# A helical minibinder against a Cellulomonas DUF1540 protein

The surface this binder covered in the models was made of loops, where exposed backbone lay among hydrophobic and polar side chains. It belonged to a DUF1540 domain-containing protein from Cellulomonas, and the 78-residue binder met it mainly with its first two helices.

Target sequence: MTDLMDMPAIAECSVAGCSYNDHSHCHAAAITVGGTSGDAQCTTFIPLTVKGGLDKVLSHVGACQRPECAHNSHLECTAESIRVGGGHDLADCLTFAPR

Starting binder: SRLRIMLFNAFEQADLLEGEPELGKRKAAEMIKTIVLLIAEEGGKSDEVERMIRSVLAEHPESPEKRELAERIIAAAR

Predicted starting complex, target first:
């Protein structure tokens, strides 16, 4: 039983301005998807030029706070993978599927 | 575990934001909220959760900011 195998990967992140982004991949240990209404946002987004995260690790979805998403089950994401990018906000979960 | 990974992320992020106190405060609050929800969803016992938080904290360089973050999470989880 491995925690990373149970969390969907971040297949791509196009938010180049995020501290965790390197060559369209997220290097945070995990991300949180949130927001209160409208598009689901990556709340792990850090708008700084200093780079963070783990060079050799590609990120996964640690938690999702959007229960109306078809992929959300008890704060977990059940999608195979997600994409993060600019939507109506700077860093949205582009896989968000509200019911 | 998912909780352990999220704790690691919170402490790494606190280090990343050391030079940005206002942004650091906002991100810490967001991480505390998320971690507390995960603790509640998993139903872990308070003392087991506290031990995990202190174990993950010990993997990181010493920092007053990270110690404070850990104590806030522990307090919120009680």
């Amino acid at each position: 039983m491995t925690d990373l195998m149970d969390m969907p990967a971040i297949a791509e992140c196009s938010v180049a301005g995020c501290s965790y982004n390197d060559h369209s991949h997220c290097h945070a240990a995990a991300i949180t998807v949130g927001g209160t209404s409208g598009d689901a946002q990556c709340t792990t987004f850090i708008p700084l030029t200093v780079k963070g995260g783990l060079d050799k690790v590609l990120s996964h979805v640690g938690a999702c706070q959007r229960p109306e998403c078809a992929h959300n089950s008890h704060l977990e994401c059940t999608a195979e993978s997600i994409r993060v990018g600019g939507g109506h906000d700077l860093a949205d979960c582009l896989t968000f599927a509200p019911r | 575990s998912r909780l352990r990974i999220m704790l690691f992320n919170a402490f790494e992020q606190a280090d990343l934001l050391e030079g940005e106190p206002e942004l650091g405060k906002r991100k810490a609050a967001e991480m505390i909220k998320t971690i507390v929800l995960l603790i509640a969803e998993e139903g872990g016992k308070s003392d087991e959760v506290e031990r995990m938080i202190r174990s993950v904290l010990a993997e990181h360089p010493e920092s007053p900011e990270k110690r404070e973050l850990a104590e806030r999470i522990i307090a919120a989880a009680r």

Every structure and binding outcome here came from computation, with nothing measured. Each variant was compared with the baseline, the best design up to that point.

## 1. Positions 2 and 23

We begin with arginine 2 to lysine and leucine 23 to valine. On helix 1, Arg2 lay against the target's Met7, hydrogen-bonded to the Gly62 backbone and formed a salt bridge with Glu76. On helix 2, Leu23 rested on the target's Leu48.

Predicted binding was far weaker, with no reliable placement of the binder. Keeping charge and hydrophobicity was not enough, perhaps because both replacements had less reach.

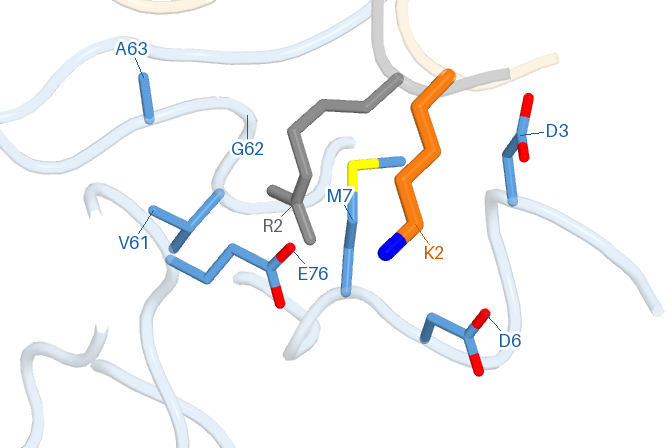
Arginine 2 to lysine, laid onto the baseline's pose, with the old side chain gray, the new one orange and target residues including Met7, Gly62 and Glu76 blue. In every panel, a dashed line is a polar contact in that particular model; some don't hold up in repeat predictions, and the text doesn't count them.

## 2. Positions 2 and 20

Next came arginine 2 to leucine, at the salt bridge, and glutamate 20 to isoleucine, in a loop touching the target's Leu48.

This variant came out behind in the prediction. Leu2 still met the target's Gly62 and Glu76, and Ile20 met Leu48. Leucine could supply neither of arginine's polar bonds, a likely cost.

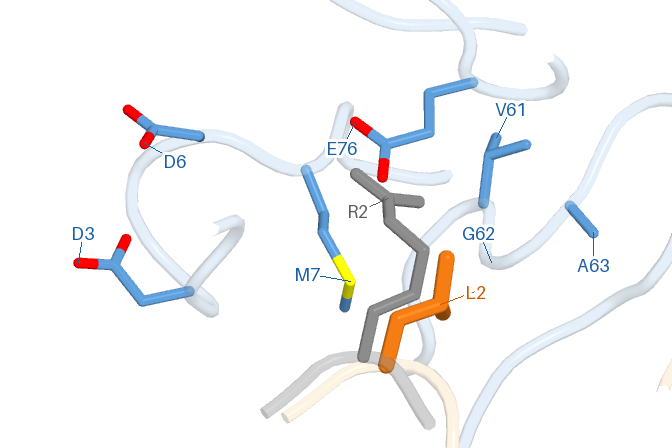
Arginine 2 to leucine near the target's Met7, Gly62 and Glu76.

## 3. Positions 9, 24 and 34

The edits were asparagine 9 to glutamine, glycine 24 to arginine and threonine 34 to serine. Asn9 touched the target's Ala29 and bonded to the Ala30 backbone. Gly24 had no lasting contact, while Thr34 met the target's Thr32 and bonded to Gln65.

Much weaker binding was predicted, and no dependable complex emerged to show which edit mattered.

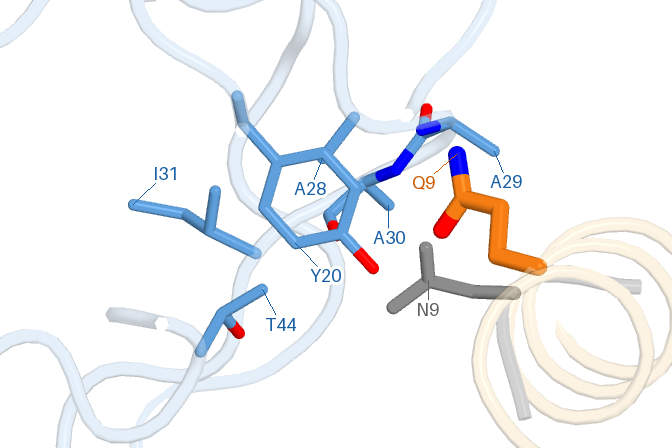
Asparagine 9 to glutamine, laid onto the baseline's pose near the target's Tyr20, Ala29 and Ala30.

## 4. Positions 23 and 30

Helix 2 received leucine 23 to phenylalanine and glutamate 30 to tyrosine. The old residues had rested on the target's Leu48 and grazed Thr43, respectively.

Predicted binding weakened. Phe23 met the target's Ile46 and Pro47 instead, and Tyr30 lay against Thr43. The binder's Leu16 and Lys27 each lost some packing, so the rings may have disturbed the neighbouring fit.

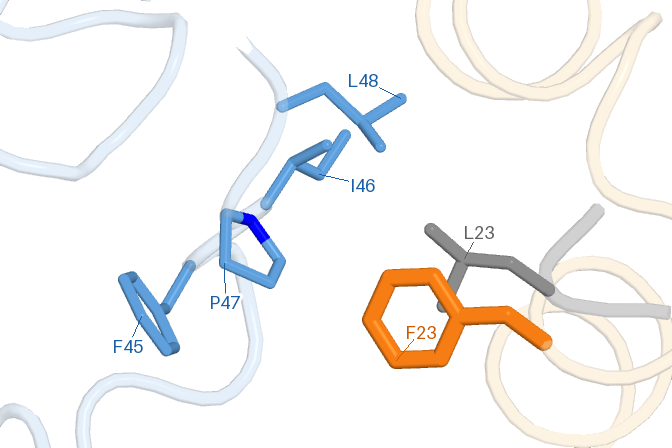
Leucine 23 to phenylalanine beside the target's Ile46, Pro47 and Leu48.

## 5. Positions 5 and 23

Isoleucine 5 to alanine and leucine 23 to alanine shortened the side chains touching the target's Ala29 and Leu48.

The variant fell far behind in the prediction and had no trustworthy pose. Removing hydrophobic surface from both helices plausibly left too little to hold them in place.

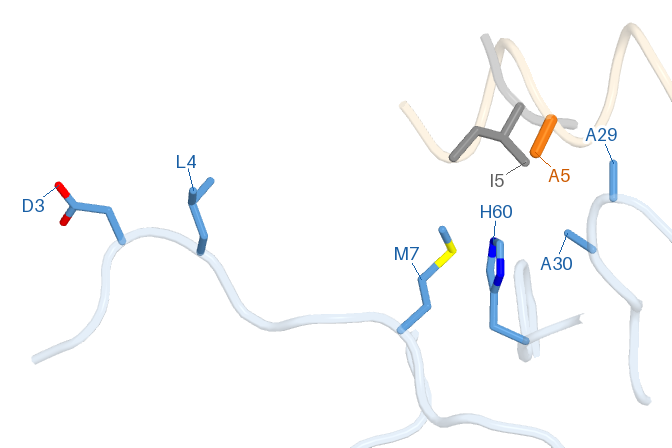
Isoleucine 5 to alanine near the target's Met7 and Ala29.

## 6. Positions 37, 38 and 41

Further along helix 2 came leucine 37 to isoleucine, leucine 38 to phenylalanine and glutamate 41 to leucine. Leu37 brushed the target's Gln65 and Leu75, Leu38 sat against Ala63 and Leu75, and Glu41 hydrogen-bonded to His74.

The result was weaker predicted binding. Ile37 and Phe38 kept the same partners, while Leu41 turned to the target's Leu75. The binder's Thr34 lost its packing on Thr32, possibly displaced by the added bulk.

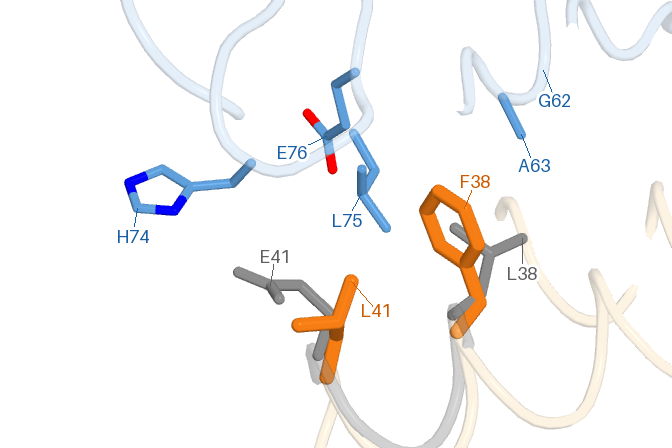
Leucine 38 to phenylalanine and glutamate 41 to leucine near the target's Ala63, His74 and Leu75.

## 7. Positions 9, 37 and 41

This variant combined asparagine 9 to serine, leucine 37 to tyrosine and glutamate 41 to valine. The originals had, in turn, bonded to the target's Ala30 backbone, brushed Gln65 and Leu75, and bonded to His74.

Predicted binding was about unchanged, and the baseline stayed. Ser9 kept the backbone bond, Tyr37 settled against the target's Leu75, and Val41 hardly reached His74. The His74 bond therefore seemed dispensable, or was offset by the new packing.

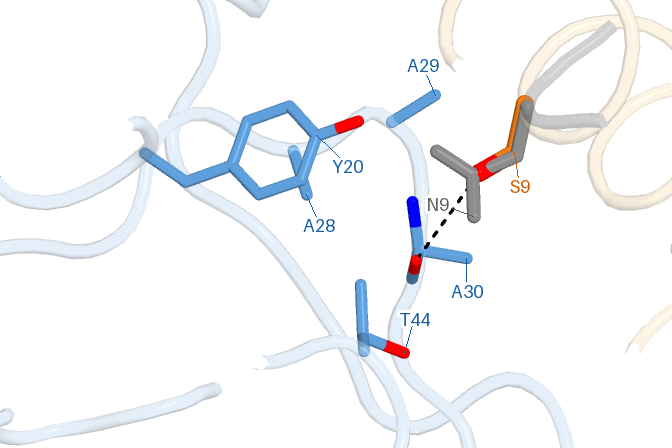
Asparagine 9 to serine beside the target's Ala29 and Ala30.

## 8. Positions 16, 30 and 41

Here we had leucine 16 to tyrosine, glutamate 30 to aspartate and glutamate 41 to phenylalanine. Leu16 nestled among the target's Tyr20, Ile46, Val50 and Gly52, while the glutamates grazed Thr43 and bonded to His74.

It came out behind in the prediction. Tyr16 bonded to the target's Ser19 and the Val50 and Gly52 backbone, Asp30 remained marginal, and Phe41 met His74 and Leu75. However, the binder's Glu12 lost its bonds to the target's Tyr20 and Gly53, and Ile5 left Ala29, suggesting that the larger ring shifted helix 1.

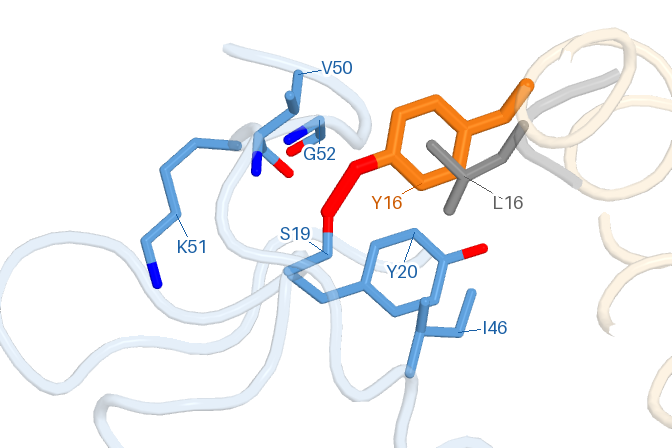
Leucine 16 to tyrosine among the target's Ser19, Tyr20, Ile46, Val50 and Gly52.

## 9. Positions 13 and 20

Glutamine 13 to tyrosine and glutamate 20 to threonine changed residues touching the target's Ile46 and Leu48.

Binding was predicted to be weaker. Thr20 kept its partner, and Tyr13 spread across the target's Tyr20, Thr44 and Ile46, bonding to the Thr44 backbone. The ring may have crowded its neighbours, since the binder's Glu12, Leu16 and Leu17 all lost contacts.

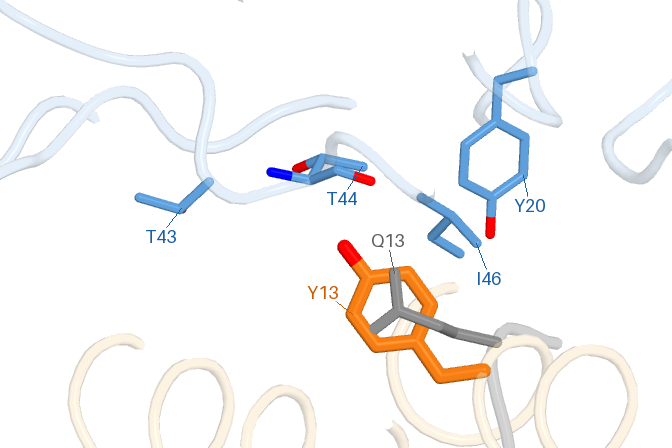
Glutamine 13 to tyrosine near the target's Tyr20, Thr44 and Ile46.

## 10. Positions 2, 8 and 9

Helix 1 took arginine 2 to glutamine, phenylalanine 8 to methionine and asparagine 9 to lysine. These positions had held the target's Glu76, Leu54 and Ala30 backbone, respectively.

Predicted binding weakened sharply, and the binder's placement became uncertain. Neutral glutamine could not form the salt bridge, although any of these edits might have contributed.

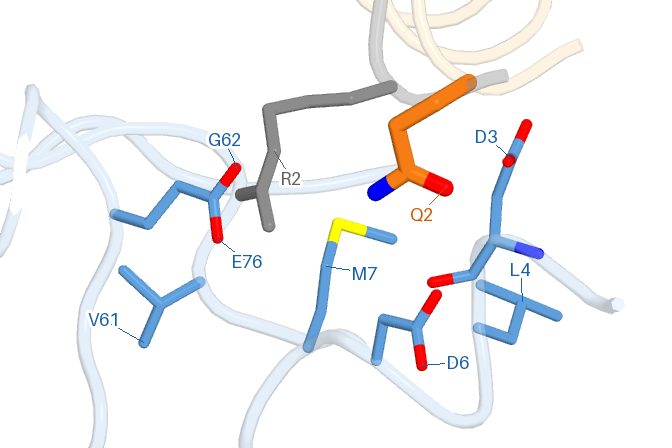
Arginine 2 to glutamine, laid onto the baseline's pose near the target's Met7, Gly62 and Glu76.

## 11. Positions 9, 13 and 37

Now came asparagine 9 to aspartate, glutamine 13 to alanine and leucine 37 to tryptophan. The old residues met the target's Ala29 and Ala30, touched Ile46, and skimmed Gln65 and Leu75.

The prediction put this variant behind. Asp9 bonded to the target's Ala29 and Ala30 backbone, and Trp37 covered Gln65 and Leu75. Those gains apparently did not repay Ala13's poor reach to Ile46 and the loss of bonds to the target's Tyr20 and His74.

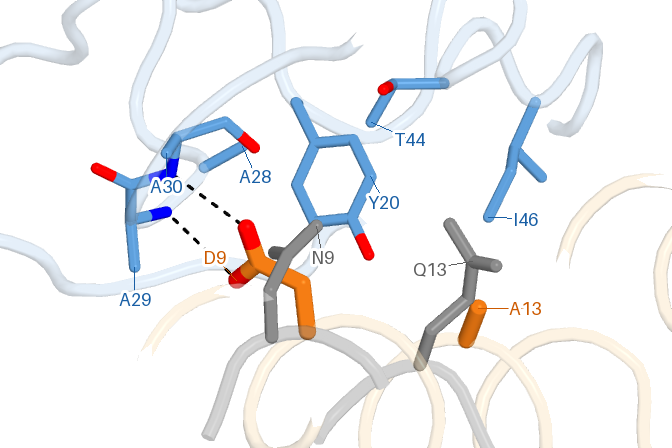
Asparagine 9 to aspartate and glutamine 13 to alanine near the target's Tyr20, Ala29, Ala30 and Ile46.

## 12. Positions 17, 23 and 30

The edits were leucine 17 to phenylalanine, leucine 23 to glutamate and glutamate 30 to lysine. The leucines lay on the target's Ile46 and Leu48, and Glu30 grazed Thr43.

Far weaker binding was predicted, without a credible pose. A charge beside the target's hydrophobic Leu48 was one possible cause.

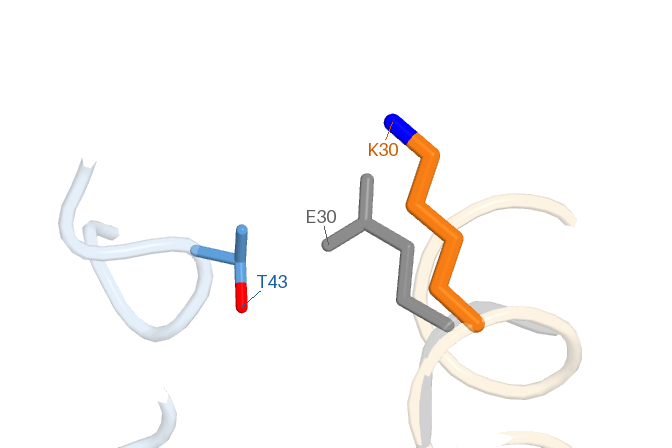
Glutamate 30 to lysine, laid onto the baseline's pose beside the target's Thr43.

## 13. Positions 9 and 12

Asparagine 9 to glutamine was paired with glutamate 12 to alanine. Asn9 had bonded to the target's Ala30 backbone, and Glu12 to Tyr20 and the Gly53 backbone.

Predicted binding was stronger, and both edits entered the baseline. Ala12 made no lasting contact, but Gln9 bonded to both the target's Tyr20 and the Ala29 backbone. Its extra length probably let it bridge the two. This also suggested that variant 3 had suffered from its other edits, or from the combination.

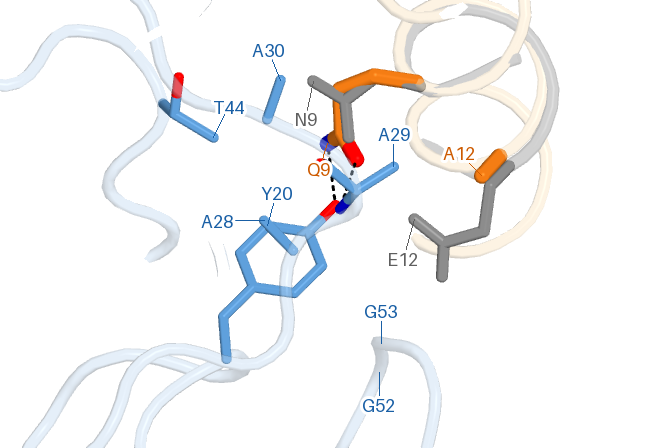
Asparagine 9 to glutamine and glutamate 12 to alanine near the target's Tyr20, Ala29 and Gly53.

## 14. Positions 16 and 37

Leucine 16 to alanine trimmed the side chain among the target's Tyr20, Ile46, Val50 and Gly52. Leucine 37 to asparagine changed a light contact with Gln65 and Leu75.

This came out far behind in the prediction. Asn37 bonded to the target's Gln65, but Ala16 only brushed Leu48, and the binder's Leu23 and Lys27 lost packing. Emptying that hydrophobic niche was the likeliest explanation.

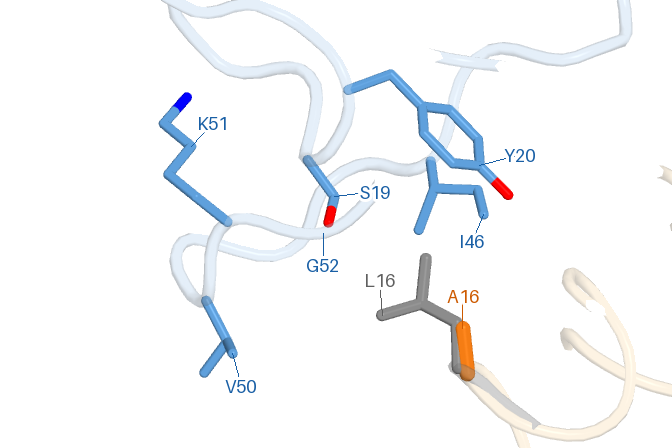
Leucine 16 to alanine among the target's Tyr20, Ile46, Val50 and Gly52.

## 15. Positions 1, 16 and 23

This variant carried serine 1 to isoleucine, leucine 16 to aspartate and leucine 23 to tyrosine. Ser1 skimmed the target's Met1, Leu16 filled the niche beside Ile46, and Leu23 touched Leu48.

Predicted binding was much weaker, and no pose could be trusted. Burying aspartate's charge in the niche would probably have been costly.

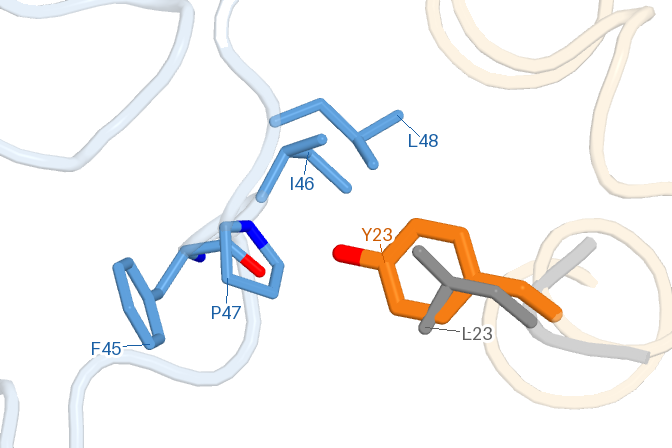
Leucine 23 to tyrosine, laid onto the baseline's pose near the target's Ile46, Pro47 and Leu48.

## 16. Positions 12, 33 and 60

Next were alanine 12 to glutamate, lysine 33 to arginine and histidine 60 to phenylalanine. Lys33 grazed the target's Gln65, and the other two had no regular partner.

The variant came out ahead in the prediction and became the baseline. The restored Glu12 bonded to the target's Tyr20 and Gly53 backbone, now alongside the binder's Gln9, while Arg33 bonded to Gln65. These bonds plausibly helped, though no edit was isolated. Phe60 made no steady contact with the target.

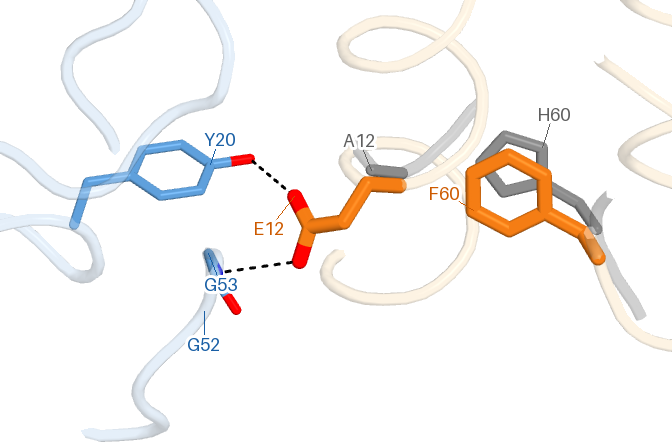
Alanine 12 to glutamate and histidine 60 to phenylalanine, with the target's Tyr20, Gly52 and Gly53.

## 17. Positions 27, 52 and 64

Lysine 27 to alanine came with methionine 52 to isoleucine and proline 64 to aspartate. Lys27 bonded to the target's Thr43 and Phe45 backbone, whereas the others, on helices 3 and 4, lacked steady contacts.

Predicted binding grew weaker. None of the new residues held the target. Losing lysine's bonds to backbone carbonyls was the simplest explanation, though effects on the binder's fold remained possible.

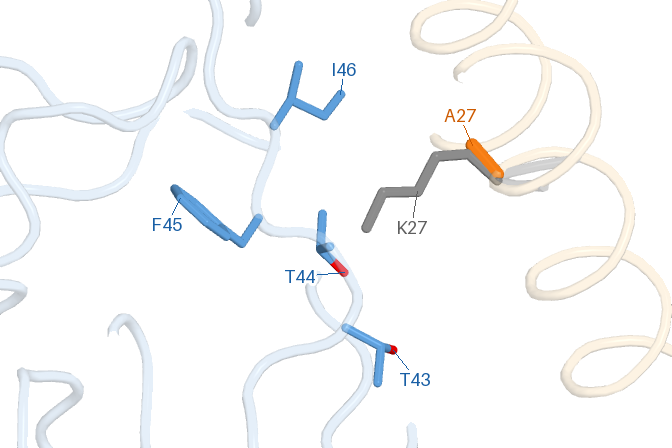
Lysine 27 to alanine beside the target's Thr43, Phe45 and Ile46.

## 18. Positions 6 and 41

Methionine 6 to tyrosine and glutamate 41 to arginine replaced a contact with the target's Gly62 and a bond to His74.

The pair came out behind in the prediction. Tyr6 bonded to the target's Thr32 and the Ile31 and Ala63 backbone, and Arg41 formed a salt bridge with Glu76. Yet the binder's Gln9 traded its Tyr20 and Ala29 bonds for one to Ala30, and Leu38 left Ala63. The rearrangement may have cost more than it added.

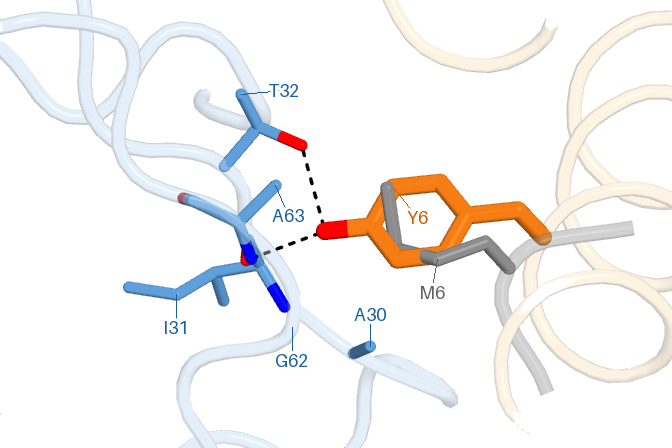
Methionine 6 to tyrosine near the target's Ile31, Thr32, Gly62 and Ala63.

## 19. Positions 17 and 34

Leucine 17 to tyrosine and threonine 34 to histidine put rings where side chains had touched the target's Ile46 and bonded to Gln65.

Predicted binding was far weaker, with no settled pose. Either ring might have been too bulky.

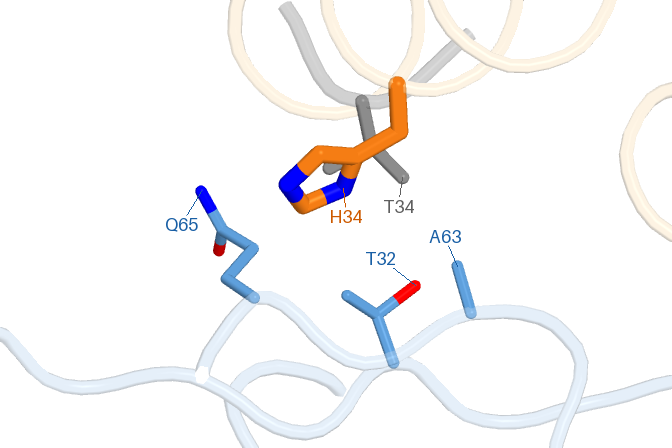
Threonine 34 to histidine near the target's Thr32, Ala63 and Gln65.

## What this target wanted

Variant 16 was the best design, with a confidently modelled interface and far stronger predicted binding than the start. Its net edits were asparagine 9 to glutamine, lysine 33 to arginine and histidine 60 to phenylalanine.

Final binder: SRLRIMLFQAFEQADLLEGEPELGKRKAAEMIRTIVLLIAEEGGKSDEVERMIRSVLAEFPESPEKRELAERIIAAAR

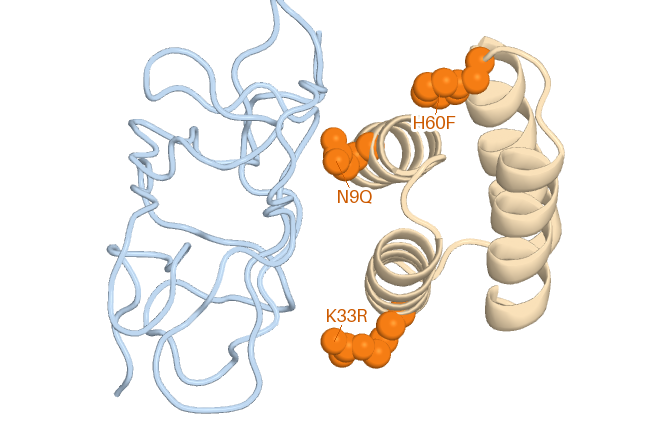
The final complex, with the target pale blue, the binder pale orange and side chains differing from the start as orange spheres.

The predictions favored medium-sized hydrophobic side chains on the binder: Leu16 in the niche beside the target's Tyr20 and Val50, Leu17 on Ile46, and Leu23 on Leu48. The binder's Ile5, Phe8 and Leu38 added packing on the target's Ala29, Leu54 and Leu75, respectively.

Around these, they favored polar side chains able to reach the target's loops. The binder's Arg2 paired with Glu76, Gln9 and Glu12 shared Tyr20, Lys27 held the Thr43 and Phe45 backbone, and Arg33 and Thr34 shared Gln65. Positions 37 and 41 appeared more forgiving.

Because edits always came in groups, the cautions were inferences. The predictions argued against replacing the binder's Arg2 or Lys27, shrinking or charging Leu16 and Leu23, and putting rings at positions 6, 13, 16, 17, 23 or 34, where extra contacts, when they appeared, came with the loss of existing ones.